An antibody Fv against Actinomyces acylphosphatase

A loop tryptophan was the most distinctive residue of this site on Actinomyces acylphosphatase. Beside it lay a lysine, and a nearby helix presented phenylalanine, leucine, arginine and aspartate.

Target sequence: MAGPHDKRAVDVRVHGDVQGVGYRFGALRKADELDLAGWVRNESDGDVTAHLEGLGHRVESMLDWMRTGTKWSNVSRVDVEDVDVQGLEGFELG

Starting Fv: VH: EVQLQQSGAELVRPGALVKLSCKASGFSLRLWYIHWVKQRPEQGLEWIGRIITYFGQIIYDPKFQGKASITADTSSNTAYLQLSSLTSEDTAVYYCAREIDDGEDEGILYWGQGTSVTVSS VL: DIQMTQSPASLSVSVGETVTITCRASENIGNKLAWYQQKQGKSPQLLVYAASYLADGVPSRFSGSGSGTQYSLKINSLQSEDFGNYYCQHTIKNKPWTFGGGTKLEIK

The structures were computed rather than measured, so every effect on binding is a prediction. H: and L: mark the binder's heavy and light chains, numbered sequentially rather than by an antibody scheme, and target residues carry no prefix.

At the start, CDR-H1 lay against Leu28, Arg29 and Asp32, CDR-H2 gathered around Phe25, and CDR-H3 and the light chain met the loop bearing Lys71 and Trp72. Each variant was made from the incumbent, the best design so far.

1. H:D102G removed a CDR-H3 side chain that rested against Lys71. Judged against the starting design, it conferred essentially no change in predicted binding and was not kept. The glycine only grazed Arg29, so the aspartate's contact with Lys71 was probably worth little in this setting.

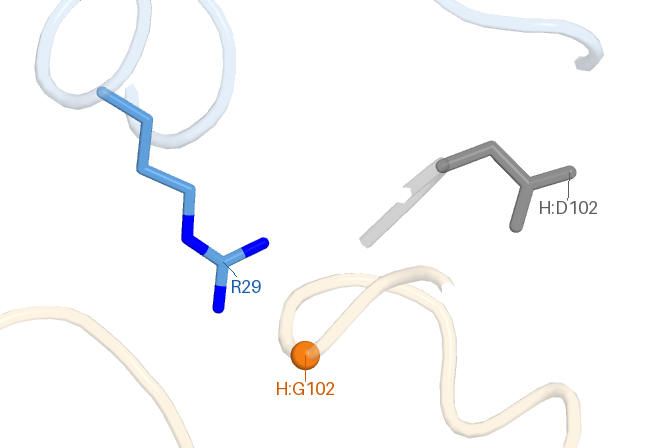
H:D102G is shown with Arg29, with the old side chain in gray, the new residue in orange and the target in blue. The close-ups each come from a single predicted structure, whose polar contacts are dashed; the discussion ignores those that don't recur across predictions.

2. H:L31D and H:Y54G came together. H:Leu31 in CDR-H1 lay against Leu28, Arg29 and Asp32, with a backbone hydrogen bond to Arg29, while H:Tyr54 in CDR-H2 covered Phe25, Leu28 and Leu93. The variant was predicted to be a far weaker binder. It could not be placed reliably, plausibly because a largely hydrophobic patch had lost two partners and gained a charged neighbour.

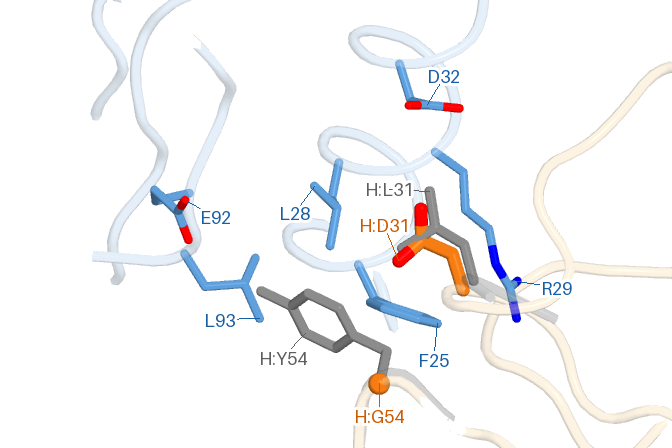
H:L31D and H:Y54G are shown with Phe25, Leu28, Arg29, Asp32 and Leu93.

3. H:Y54V shortened the residue over Phe25, Leu28 and Leu93, and H:D102T removed the charge beside Lys71. The pair was likely a large setback. No dependable binding mode emerged. Since H:102 had tolerated glycine, suspicion fell mainly on the valine, which lacks a tyrosine's reach.

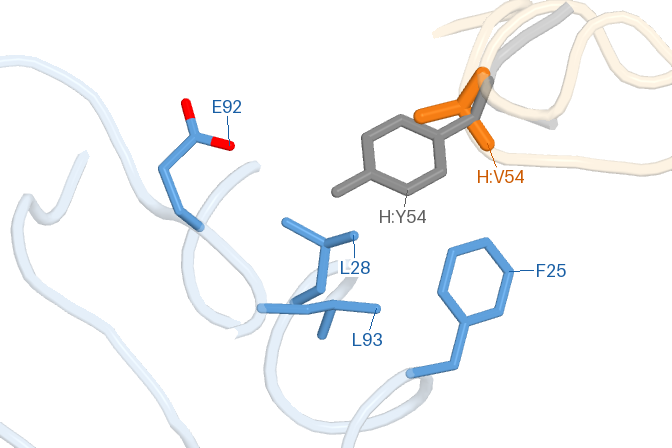
H:Y54V is shown with Phe25, Leu28, Glu92 and Leu93.

4. H:W32Y changed the CDR-H1 ring lying against Arg29, and H:L109R put a charge at a CDR-H3 position without persistent target contact. Against the incumbent, these swaps conferred greatly diminished predicted binding. The docking became uncertain. A smaller ring may have supported Arg29 less well, or the new arginine may have disturbed CDR-H3.

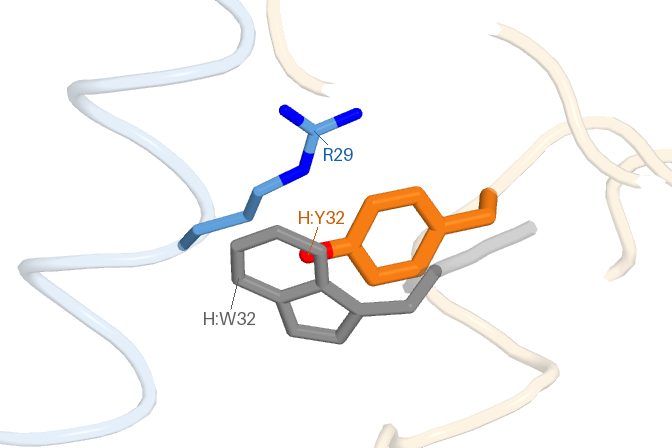
H:W32Y is shown with Arg29.

5. H:F55S took a CDR-H2 ring away from Phe25, and H:G103E added an acid where CDR-H3 just brushed Arg29. This was a much weaker binder in the models, with no settled orientation. Serine would offer Phe25 little hydrophobic surface, though losing the flexible glycine could also have mattered.

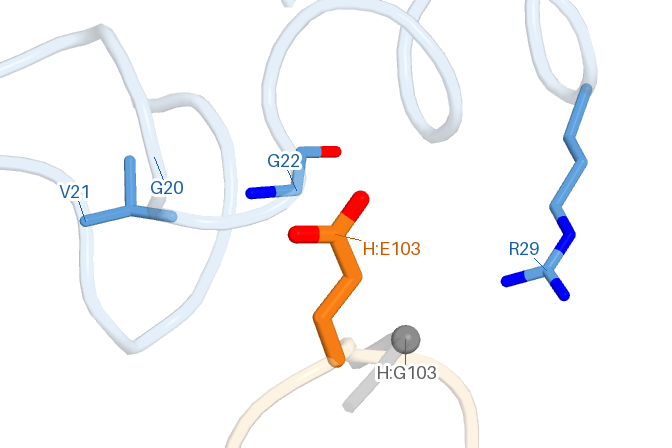
H:G103E is shown with Gly20, Val21, Gly22 and Arg29.

6. H:L31I moved the branch point of the side chain against Leu28, Arg29 and Asp32, while H:F55L made a partner of Phe25 aliphatic. Together they were likely a major setback, and the complex was poorly defined. Both residues remained hydrophobic, which suggested that shape mattered at one or both positions.

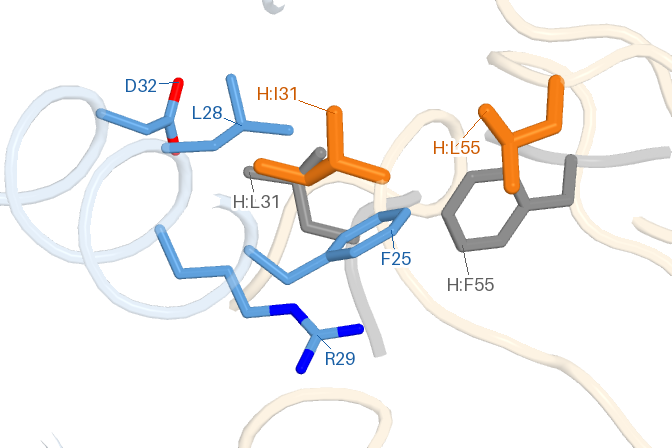
H:L31I and H:F55L are shown with Phe25, Leu28, Arg29 and Asp32.

7. H:Y54W alone enlarged the ring that met Phe25, Leu28 and Leu93. Relative to the incumbent, it conferred sharply diminished computed binding. No trustworthy pose was found. Here the loss belonged to a single swap, and the likely reading was that an indole did not fit the space that suited tyrosine.

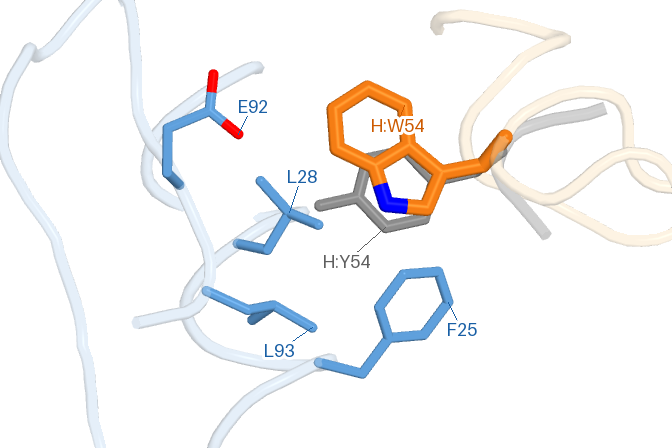
H:Y54W is shown with Phe25, Leu28, Glu92 and Leu93.

8. H:R30Y replaced a CDR-H1 arginine that skimmed Asp32, and L:A50I enlarged a CDR-L2 residue with no consistent target contact. The result was expected to be a far weaker binder, and its position on the target was unresolved. Lost attraction to Asp32 and crowding near Trp72 were both possible causes.

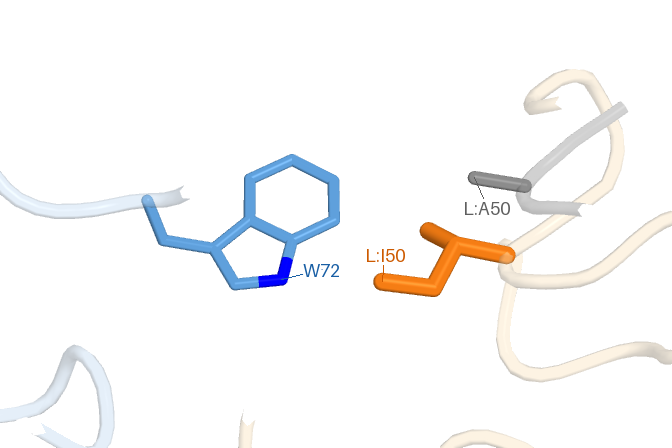
L:A50I is shown with Trp72.

9. H:D102G with H:G103D shifted the aspartate from its place against Lys71 to the position grazing Arg29. This was likely a setback, and it left the docking in doubt. Because H:D102G alone had been neutral, the cost probably came from H:G103D, perhaps through a misplaced charge or an altered turn.

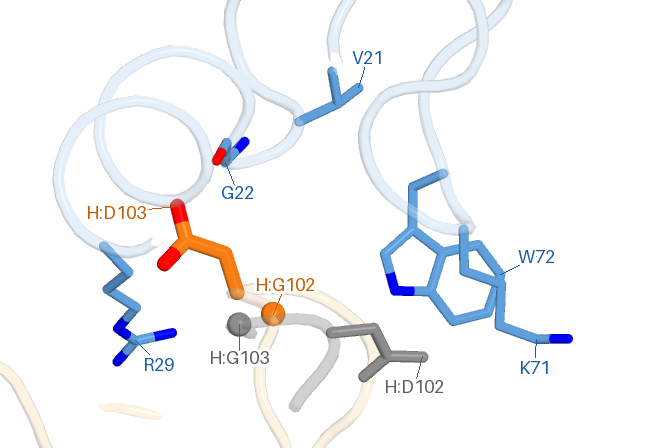
H:D102G and H:G103D are shown with Val21, Gly22, Arg29, Lys71 and Trp72.

10. H:Y54F removed the hydroxyl from the ring on Phe25, Leu28 and Leu93, and H:F55L replaced the adjacent ring on Phe25. Compared with the incumbent, they conferred much poorer modelled binding, without a reliable complex. H:F55L had now appeared in two large losses, which hinted that Phe25 favored an aromatic partner there, although that swap was never tested alone.

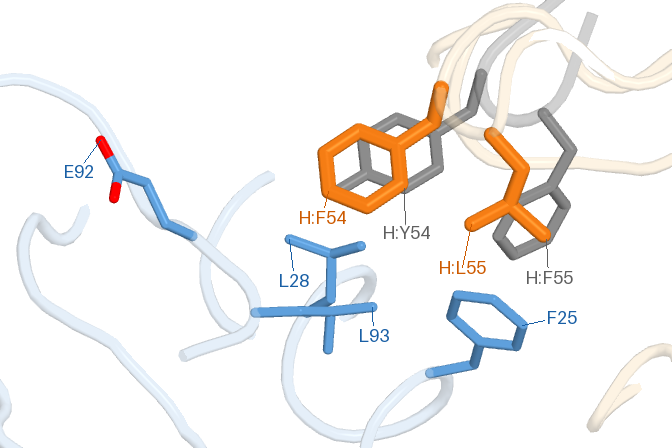
H:Y54F and H:F55L are shown with Phe25, Leu28, Glu92 and Leu93.

11. H:E104T replaced a CDR-H3 glutamate lying on Trp72, and H:L109A trimmed a leucine with no lasting target contact. The variant was a stronger predicted binder and became the incumbent. Threonine stayed against Trp72, although H:Glu106 lost its hydrogen bond to that residue. A compact, neutral side chain may have suited the indole, or alanine may have let the loop settle differently.

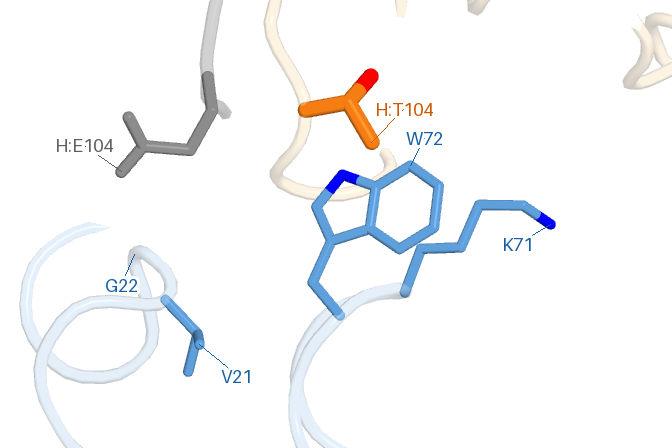
H:E104T is shown with Val21, Gly22, Lys71 and Trp72.

12. H:I52F enlarged a CDR-H2 contact with Phe25, and H:G103W replaced a glycine that now lightly touched Trp72. The combination was likely a setback. H:Phe52 still met Phe25, and H:Trp103 reached Gly20, Val21, Gly22 and Phe25, but H:Tyr54 lost its contact with Phe25. The added bulk apparently displaced a more useful interaction.

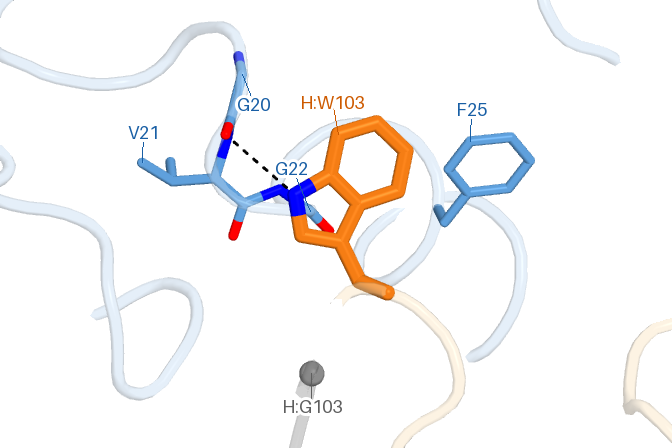
H:G103W is shown with Gly20, Val21, Gly22 and Phe25.

13. H:E99G removed a CDR-H3 glutamate with no regular target contact, and L:A50R lengthened an alanine that by now rested on Trp72. Judged against the incumbent, they conferred improved predicted binding, and both were carried forward. The arginine lay on Trp72, while the glycine still made no steady contact. H:Asp102 gained a hydrogen bond to Trp72, framework residue L:Tyr49 moved from Lys71 to Trp72, and L:Tyr53 lost Lys71. Either swap might have driven this rearrangement.

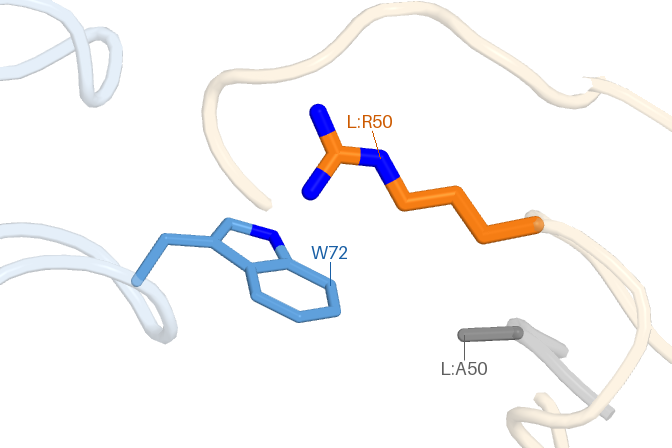
L:A50R is shown with Trp72.

14. L:R50A returned the arginine on Trp72 to alanine. This was a stronger binder by prediction and became the incumbent. Alanine still touched Trp72, H:Asp102 and H:Thr104 settled against Lys71, and H:Asp102 formed a hydrogen bond with it, backbone to backbone. The H:Arg30 salt bridge to Asp32 disappeared, as did hydrogen bonds from H:Tyr54 to Glu92 and H:Asp102 to Trp72. Since only H:E99G now separated this design from variant 11, that swap earned credit, perhaps for freeing CDR-H3 to fit the target loop.

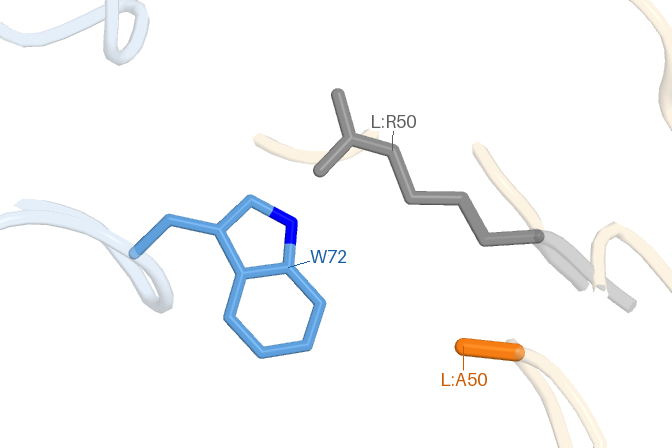
L:R50A is shown with Trp72.

15. H:D105E lengthened a CDR-H3 acid that formed a salt bridge with Arg29, and L:Y53V removed a CDR-L2 ring spanning Lys71 and Trp72. These swaps were likely a severe setback. The salt bridge survived, but valine reached only Lys71. Lost coverage of Trp72 was the visible explanation, though the longer acid might also have strained its loop.

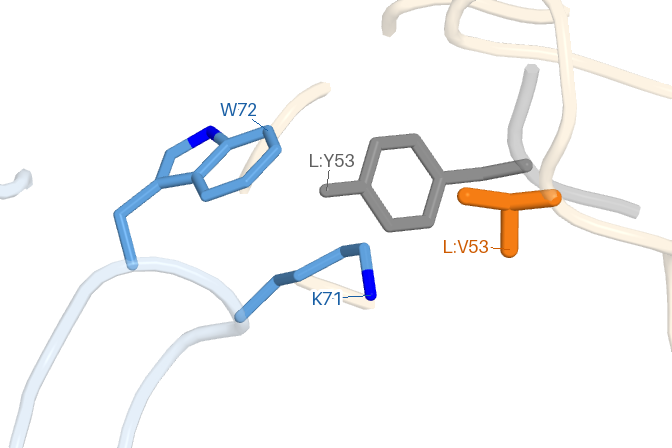
L:Y53V is shown with Lys71 and Trp72.

16. H:D102E extended the residue that lay against Lys71 and bonded to its backbone, while L:Y49Q replaced a framework tyrosine in marginal contact with the same lysine. Against the incumbent, they conferred far lower predicted binding. With no convincing pose, contacts could not explain the loss, though either swap might have unsettled the binder's loops around Lys71.

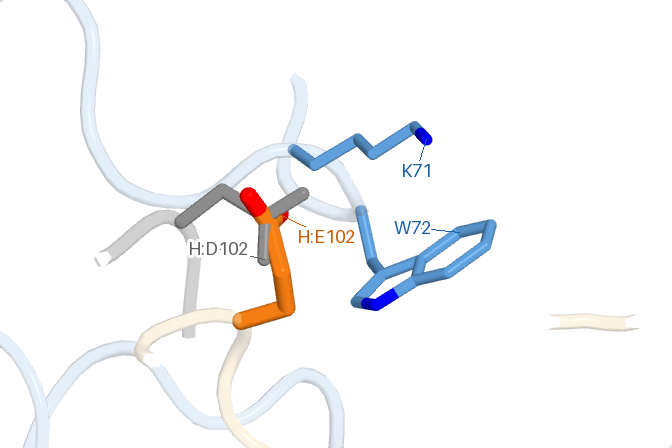
H:D102E is shown with Lys71 and Trp72.

The best design was variant 14, carrying H:E99G, H:E104T and H:L109A with the original light chain. Its predicted binding was far better than the start's, and its interface was modelled with confidence.

Final Fv: VH: EVQLQQSGAELVRPGALVKLSCKASGFSLRLWYIHWVKQRPEQGLEWIGRIITYFGQIIYDPKFQGKASITADTSSNTAYLQLSSLTSEDTAVYYCARGIDDGTDEGIAYWGQGTSVTVSS VL: DIQMTQSPASLSVSVGETVTITCRASENIGNKLAWYQQKQGKSPQLLVYAASYLADGVPSRFSGSGSGTQYSLKINSLQSEDFGNYYCQHTIKNKPWTFGGGTKLEIK

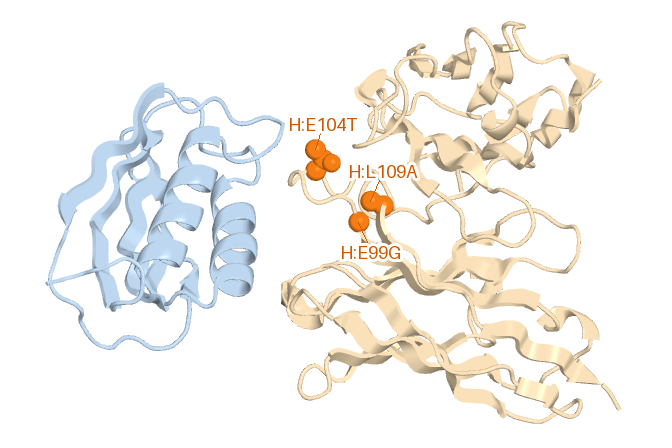
The final complex shows the target in pale blue and the binder in pale orange, with H:E99G, H:E104T and H:L109A as orange spheres.

Overall, the predictions favored a closely shaped hydrophobic surface over the target helix. H:Leu31, H:Ile52, H:Tyr54 and H:Phe55 surrounded Phe25, with the tyrosine also reaching Leu28 and Leu93. Arg29 was held by H:Leu31, the broad ring of H:Trp32 and the short acid H:Asp105, while the small, polar H:Ser28 hydrogen-bonded to Asp32.

At Lys71 and Trp72, they favored the backbone bond from H:Asp102, a compact H:Thr104, a small L:Ala50 and an aromatic L:Tyr53. Behind the interface they preferred glycine at H:99 and alanine at H:109, the latter tested only together with H:E104T.

The clearest things to avoid were tryptophan at H:54 and arginine in place of L:Ala50. Paired swaps argued less directly against reshaping the other helix contacts, replacing H:Gly103 or removing the light-chain tyrosines at L:49 and L:53. On this target, the predictions favored keeping the helix contacts intact and trimming selected side chains in CDR-H3.